# Designing a nanobody against an MpsC domain protein

The target is the Na+-translocating membrane potential-generating system MpsC domain-containing protein from Planococcaceae.

Target sequence: MSDLSQSSISFFIDEFFEKHFGEKPGKLSVISHSQSIVIHLEDFLLASEKILFKQGNSKQVLETRDFMIFTLKSEILQELEKITDLHFSELYADWNLEKGSGMLLAVTDSSQKADPLPWPSDVDEETVREIFLINSIYTEKKPDSIHYYWLNDQYLLIERSGILVDIEKELIKNGSEEQLRLAKRPMEHRIFKLFNIVGSLNRAVIELFADWDFHKDKGYHVLVLKQIE

Starting nanobody, numbered sequentially along the chain: EVQLVESGGRLVRTGGSLRLSCAASGFTSSIEIMGWFRQAPGKEREVVAAIVGSNDRPWHADFVKGRFTISRDNAKNTVYLQMNSLKPEDTAVYYCAAAAEDDDDDDGVYWGQGTQVTVSS

The predicted pose of the binder on its target:
């Protein structure tokens, strides 16, 4: 993806957030490789959202953000297609209210990813795989598949399938999809702990974002890994 | 039928030591991870230590580093948790858990019944 495309995406996303949320994010990063785009938002919370968060109303802020992105999905995906000439059929979002950061992830409908970038030389692939294996004990289900895609030197996209246990499938059938999403997101914080505890990485996890397509029994993580100074 | 059987939990004094064991049986696939988790009343279950992968790489949570050591015997179907310098905060039910390469089981994750460890002041 060209630098001009990334600049056009940045401009669009800034205008999108100002138009629909009343304020641009303080910092915006566009990261892409082959069939995926990650848009990393920083310092994006509105003053009203900060007040609600401070009052313990985090759930309301998250629900509203999720609903707005779901409702506006077509506007985002159509503009990304115009800019990149790639068809994106999936859009995911996650929000870290405490840090004031967030993510949009757009993915093409291709069932096969282009060749992944190589693992950074300072990141031990075996250690990362072990962390996700330990995490599967917490989730009480080993995923049917896990795939790792580096989008650049710092952003790791992880695609999982076959991740839902039976009670979660029943919640989805009964229309509790957003409540399940809100419950599962904090549980992914264990991955921060595991990365910090397993040691031997020259990296720290700066961001962890997670979202799901519950109907396809599929989930994504986006991790931002920064070298430890 | 897959079974994980823990043993060794008991009452010990602060500063004391205790060894937990977990014997696995009935697995038809290779076990990719075996580990110890704990749950104190009113708290979420948390990982304590694990043996991961075919190379038996040990992993320990920060809150037990230097005090607890996980090991596996040569048969690789029994893991141990040596617990030293015990603190009242270590009081919990300790569970053995394992994940194996998938066979016909949906989850591939198995838990033992738990063994109580109580550390008195």
């Amino acid at each position: 993806m060209s630098d001009l495309s990334q600049s056009s995406i940045s401009f669009f996303i800034d205008e999108f957030f100002e138009k629909h949320f009343g304020e641009k994010p303080g910092k915006l990063s566009v990261i892409s490789h082959s069939q995926s785009i990650v848009i990393h938002l920083e310092d994006f919370l509105l003053a009203s959202e900060k007040i609600l968060f401070k009052q313990g109303n985090s759930k309301q802020v998250l629900e509203t953000r999720d609903f707005m992105i779901f409702t506006l999905k077509s506007e985002i995906l159509q503009e990304l297609e115009k800019i990149t000439d790639l068809h994106f059929s999936e859009l995911y979002a996650d929000w870290n209210l405490e840090k004031g950061s967030g993510m949009l992830l757009a993915v093409t409908d291709s069932s096969q990813k282009a060749d992944p970038l190589p693992w950074p030389s300072d990141v031990d692939e075996e250690t990362v795989r072990e962390i996700f294996l330990i995490n599967s004990i917490y989730t009480e289900k080993k995923p049917d598949s896990i795939h790792y895609y580096w989008l650049n030197d710092q952003y790791l996209l992880i695609e999982r399938s076959g991740i839902l246990v039976d009670i979660e499938k029943e919640l989805i059938k009964n229309g509790s999809e957003e409540q399940l999403r809100l419950a599962k997101r904090p549980m992914e914080h264990r991955i921060f702990k595991l990365f910090n505890i397993v040691g031997s990485l020259n990296r720290a996890v700066i961001e962890l974002f997670a979202d799901w397509d519950f109907h396809k029994d599929k989930g994504y993580h986006v991790l931002v890994l920064k070298q430890i100074e | 039928e897959v079974q994980l059987v823990e043993s060794g939990g008991r009452l010990v004094r602060t500063g004391g030591s205790l060894r937990l064991s977990c014997a696995a049986s009935g697995f038809t696939s290779s076990i990719e991870i075996m580990g110890w988790f704990r749950q104190a009343p009113g708290k979420e279950r948390e990982v304590v230590a694990a043996i991961v992968g075919s190379n038996d790489r040990p992993w320990h949570a920060d809150f037990v580093k230097g005090r607890f050591t996980i090991s596996r015997d040569n048969a690789k179907n029994t893991v141990y948790l040596q617990m030293n310098s015990l603190k009242p905060e270590d009081t919990a039910v300790y569970y053995c858990a394992a994940a194996a390469e998938d066979d016909d089981d949906d989850d591939g994750v198995y838990w033992g019944q738990g063994t109580q460890v109580t550390v008195s002041s």

All structures and binding outcomes here are computed predictions, not laboratory measurements.

## The CDR loops

Q: How does R57I/E101R/D107S, in CDR2 and CDR3, compare with the starting design, which serves as the reference?

A: It comes out far behind in the prediction. In the reference, R57 forms salt bridges with target D124 and E130 and a hydrogen bond with T127. Binder D107 rests against target K141 and pairs its backbone with that of K142, which binder E101 only grazes. The mutant cannot be placed reliably on the target, and no single substitution can be blamed.

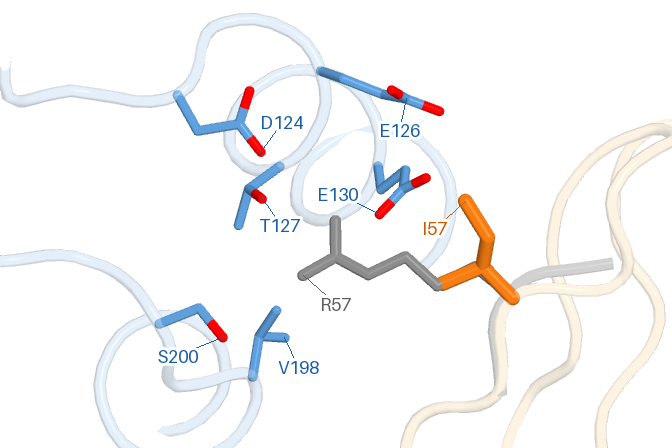
R57I, overlaid on the reference pose near target D124, T127 and E130, with the old side chain in gray, the new one in orange and target residues in blue. The close-ups each come from a single predicted structure, whose polar contacts are dashed; the text goes by what most predictions agree on, which may be fewer bonds.

Q: What does D106W do in CDR3?

A: It is predicted to be harmful. Binder D106 makes only glancing contact with target K141, and the mutant's binding position is uncertain, so the contacts do not explain the loss.

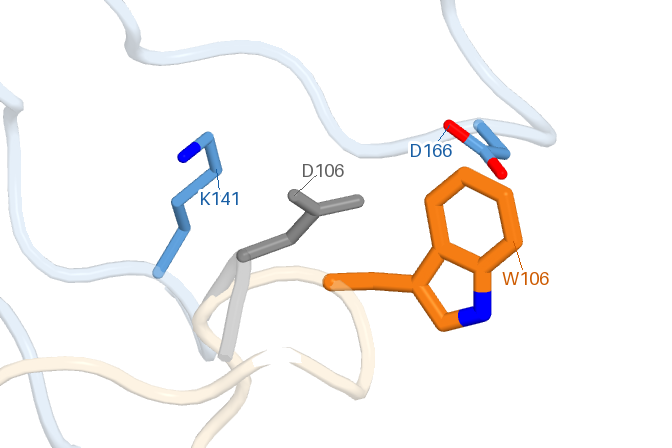
D106W with target K141 and D166.

Q: What happens with R57L alone?

A: Predicted affinity decreases sharply, and no dependable pose emerges. Leucine has neither the charge to pair with target D124 and E130 nor a side-chain donor for T127. This acidic patch therefore appears to need the arginine, whose loss could also account for the first mutant's result.

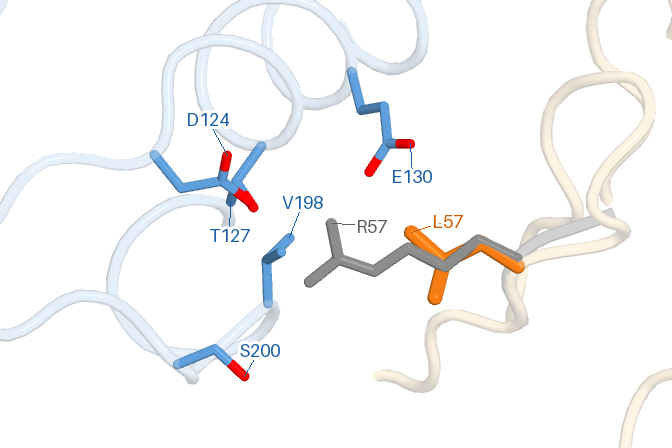
R57L, overlaid on the reference pose near target D124, T127 and E130.

Q: How does I33V/D107R, in CDR1 and CDR3, fare?

A: The modelled interface improves, and this mutant becomes the reference. The smaller V33 still touches target L133 and I137 but no longer I134. Binder R107 keeps the backbone hydrogen bond with target K142 and lies against V165 instead of K141. Its longer reach may help, although the effects of the two substitutions cannot be separated.

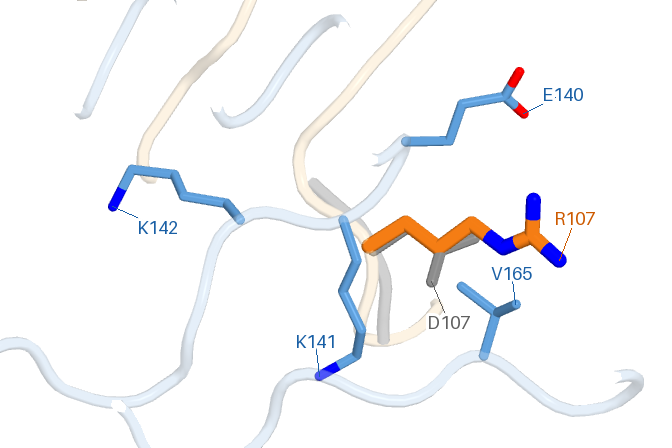
D107R with target E140, K141, K142 and V165.

## CDR2 and the target helices

Q: What is the effect of P58L, next to binder R57?

A: Predicted affinity increases, so L58 joins V33 and R107 in the reference. Neither proline nor leucine touches the target consistently, leaving the gain unexplained by contacts. Removing proline's backbone constraint might let the neighbouring binder residues settle more comfortably.

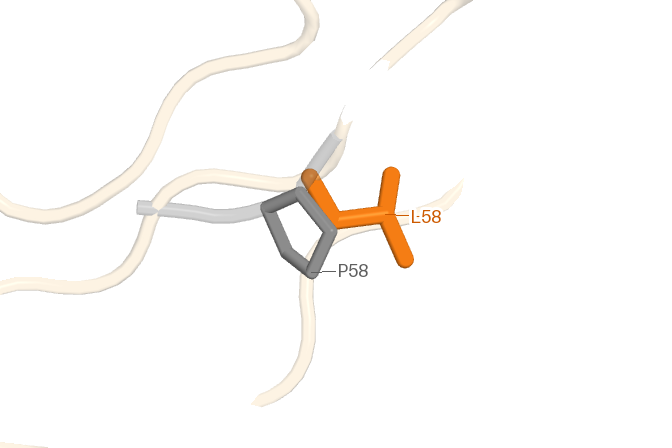
P58L, with no target residue near enough to be drawn.

Q: How does the design respond to A50L in CDR2?

A: The modelled interface deteriorates greatly. Leucine presses against target I134, which alanine only brushes, but other contacts suffer. Binder V47 stops packing against target Y138, while binder R57 loses its salt bridge with target D124 and its packing against E130. The added bulk probably pushes the surfaces out of alignment.

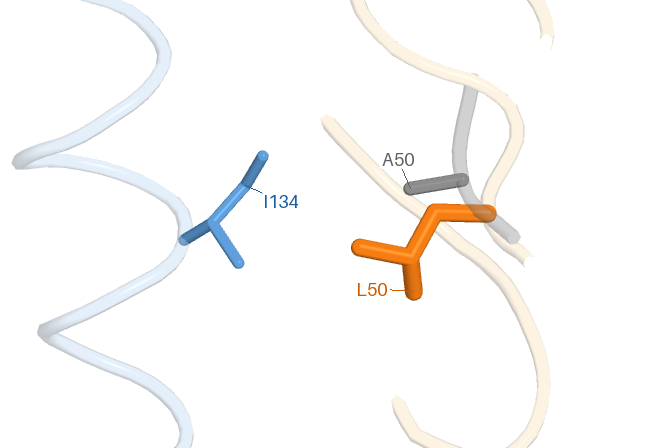
A50L with target I134.

Q: Where does the CDR2 mutant V52I/R57N/W59Y stand?

A: It falls far behind in the prediction. Binder I52 meets target E130 and I134 as valine does, and both N57 and Y59 form hydrogen bonds with target E130. However, the arginine's salt bridges and its bond to target T127 disappear, and tyrosine does not reach target L194 or I197. Binder E101 also loses a salt bridge that it makes with target K142 in the reference. Given R57L, the missing arginine is a likely contributor.

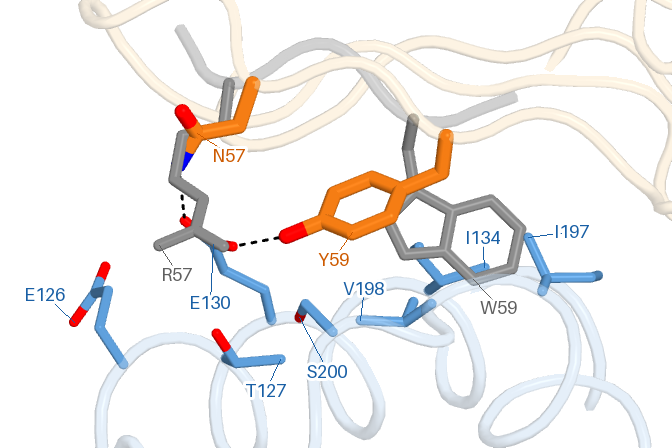
W59Y and R57N with target T127, E130, I134, I197 and V198.

## Around the target loop at E140 to K142

Q: Does E32D, which shortens a CDR1 side chain by one carbon, make a difference?

A: Yes, predicted affinity decreases. Aspartate retains both the contact with target L133 and the salt bridge with K142, so no missing interaction explains the result. Glutamate may simply span the distance with better geometry.

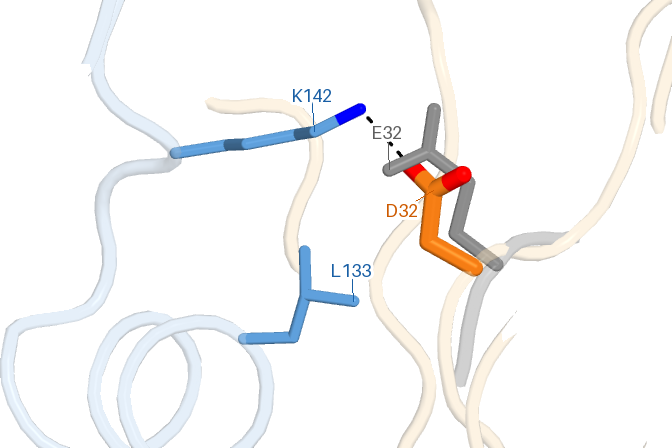
E32D with target L133 and K142.

Q: What follows from V109Q in CDR3?

A: The mutant comes out behind in the prediction. Glutamine stays on target I137 and bonds to the backbone of T139, but gives up valine's contacts with E140 and K141. Binder R107 loses its backbone bond with target K142 and a salt bridge it makes with E140 in the reference. Meanwhile, binder V33 moves from target L133 to I134, and binder A50 and W59 pick up target I134 and I131, respectively. The longer, polar side chain seems to shift the nanobody away from the loop.

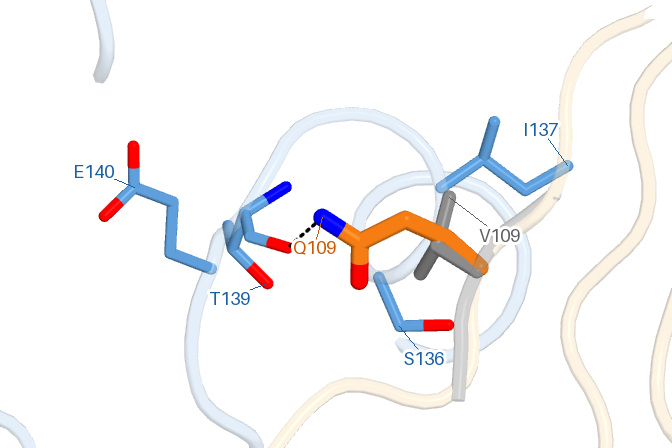
V109Q, with the reference binder overlaid on the mutant's pose near target S136, I137, T139 and E140.

## Across the helical face and the adjoining loop

Q: What does V52G/N55S/W59M do in CDR2?

A: It is predicted to be helpful and becomes the reference. Binder G52 gives up valine's packing against target E130 and I134, while S55 gains a hydrogen bond to E130, where asparagine only skims target E126. Binder M59 keeps target I134 and V198 but releases L194 and I197.

Elsewhere, binder V33 trades target I137 for I134, and binder A50 and A99 settle against target I134 and I137, respectively. Binder R57 stops packing against target E130 but keeps its salt bridges, whereas binder R107 loses its bridge to target E140. Smaller side chains may let the helix sit closer, though no one substitution can take the credit.

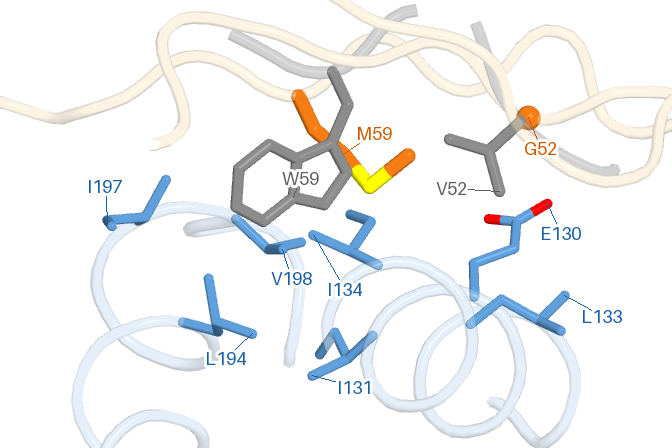
W59M and V52G with target E130, I134, L194, I197 and V198.

Q: How does A50F/R57Y, with two aromatic substitutions in CDR2, compare?

A: The modelled interface deteriorates. Binder F50 reaches target I137 as well as I134. Binder Y57 lies along target E126, T127 and E130 and keeps the T127 hydrogen bond, but cannot form salt bridges. Although binder S55 gains a bond to target E126, binder V33 loses target I134, and binder V47 loses its backbone bond to target Y138. Both crowding and lost charge are plausible causes.

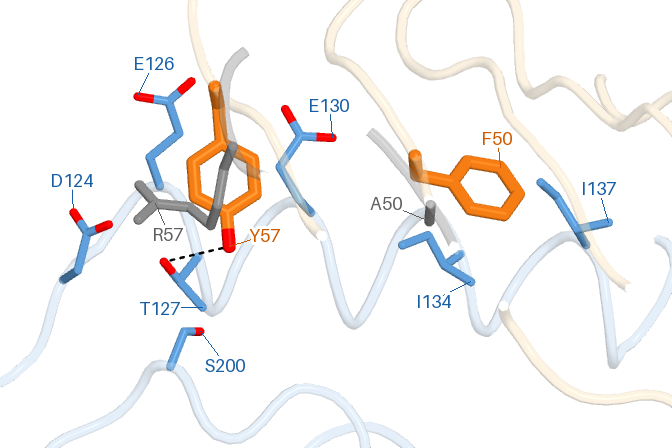
R57Y and A50F with target D124, E126, T127, E130, I134 and I137.

Q: What is the result of E32F/R107W, in CDR1 and CDR3?

A: Predicted affinity drops steeply. Binder F32 still touches target L133 but forfeits the salt bridge with K142. Binder W107 moves from target K141 and V165 to L133, S136, K142 and P143, losing the backbone bond, and binder V109 lets go of target E140 and K141. A new salt bridge from binder D106 to target K142 and contact between binder V33 and target E130 apparently cannot offset the disturbed hold on the loop.

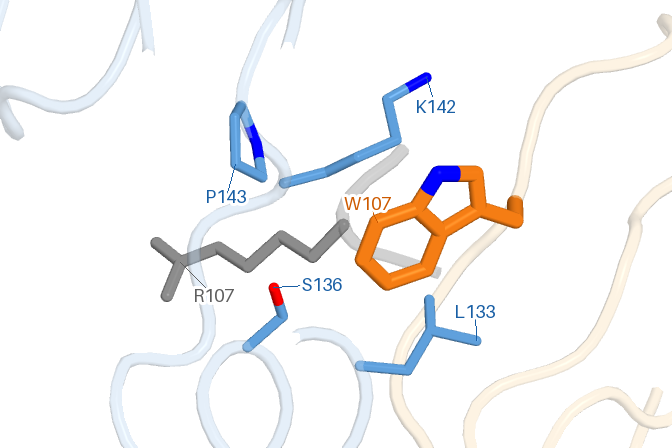
R107W, with the reference binder overlaid on the mutant's pose near target L133, S136, K142 and P143.

Q: How does A50L/M59R/V109H, in CDR2 and CDR3, perform?

A: It is predicted to be very harmful. Binder R59 leaves target I134, forms hydrogen bonds with T127 and S200, and makes a salt bridge with E130. Binder S55 and R57 lose their own bonds to that glutamate, which suggests competition. Binder H109 retains only target I137 and K141, and framework F37 loses target I137. New links, including binder R45 to target Y138 and binder D106 to target K141, do not compensate. Binder L50 stays on target I134, but its earlier result alone makes it a suspect too.

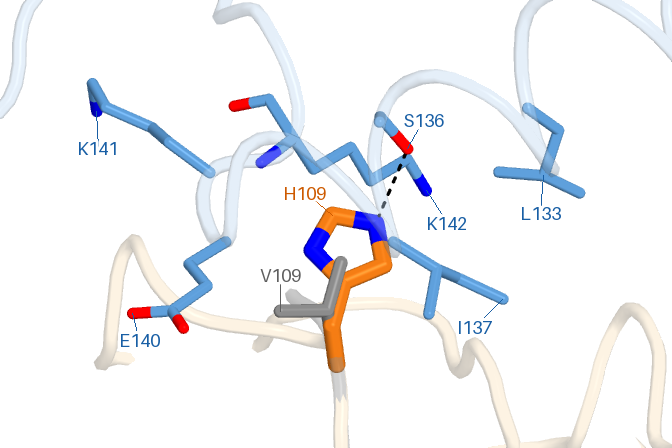
V109H with target S136, I137, E140, K141 and K142.

Q: What happens with R57W/M59W/A99I, in CDR2 and CDR3?

A: This mutant comes out far behind in the prediction. Binder W57 spreads over target E126, T127, E130 and I134, keeping the T127 hydrogen bond but no salt bridge. Binder W59 exchanges target I134 for I197, and binder I99 adds target K142. Binder S55 switches from target E130 to E126, and binder E32 slips off target L133. Extra packing again seems a poor replacement for the arginine's charge, though all three substitutions may contribute.

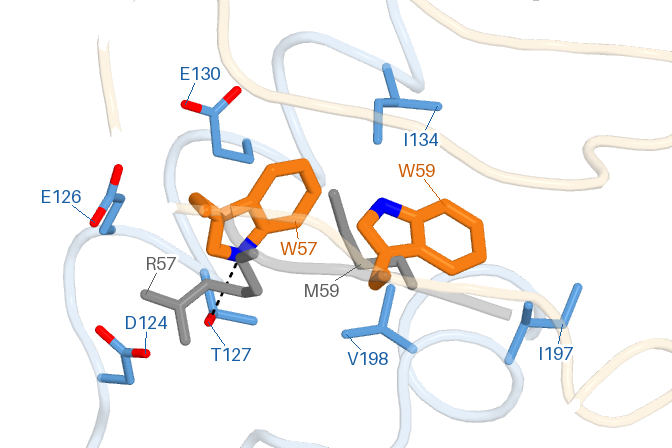
R57W and M59W with target D124, E126, T127, E130, I134, I197 and V198.

## The whole interface

The best design overall carries I33V/V52G/N55S/P58L/W59M/D107R. It comes out far ahead of the starting nanobody in the prediction, and its interface is modelled with confidence.

Final sequence: EVQLVESGGRLVRTGGSLRLSCAASGFTSSIEVMGWFRQAPGKEREVVAAIGGSSDRLMHADFVKGRFTISRDNAKNTVYLQMNSLKPEDTAVYYCAAAAEDDDDDRGVYWGQGTQVTVSS

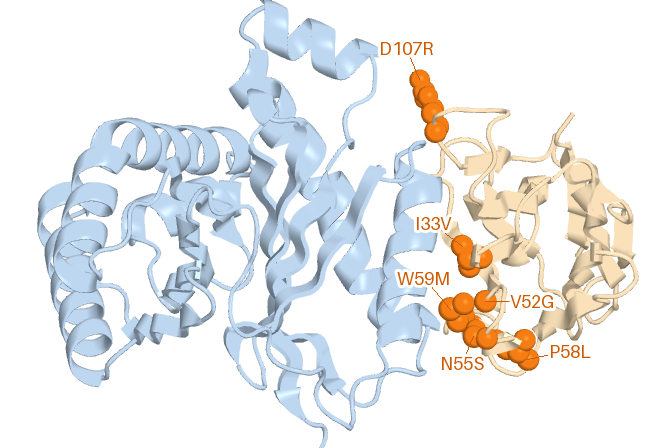
The whole final complex, with the target in pale blue, the binder in pale orange and side chains that differ from the start as orange spheres.

At the target's acidic patch, the predictions favor arginine at binder position 57, paired with target D124 and E130 and bonded to T127. Binder S55 adds a hydrogen bond to the same patch. Every mutant that replaces the arginine falls behind, although only leucine is tested alone.

Over target L133, I134, I137 and Y138, they favor compact nonpolar side chains: binder V33, A50, A97 and A99, alongside the untested framework residues F37, V47 and W111. In CDR2, G52, S55 and M59 are favored as a set, with methionine touching target I134 and V198, and leucine is preferred to proline at 58.

At the target's E140 to K142 loop, they favor binder E32 for its salt bridge, V109 for close packing, and a backbone hydrogen bond from position 107, where arginine is favored together with V33.

The predictions argue against removing the charge at binder position 57, enlarging 50, shortening 32, putting a larger polar residue at 109, or introducing aromatics at 106 or at 32 and 107 together. On this target, added contacts appear not to pay when they disturb the main charge pairs and backbone bonds.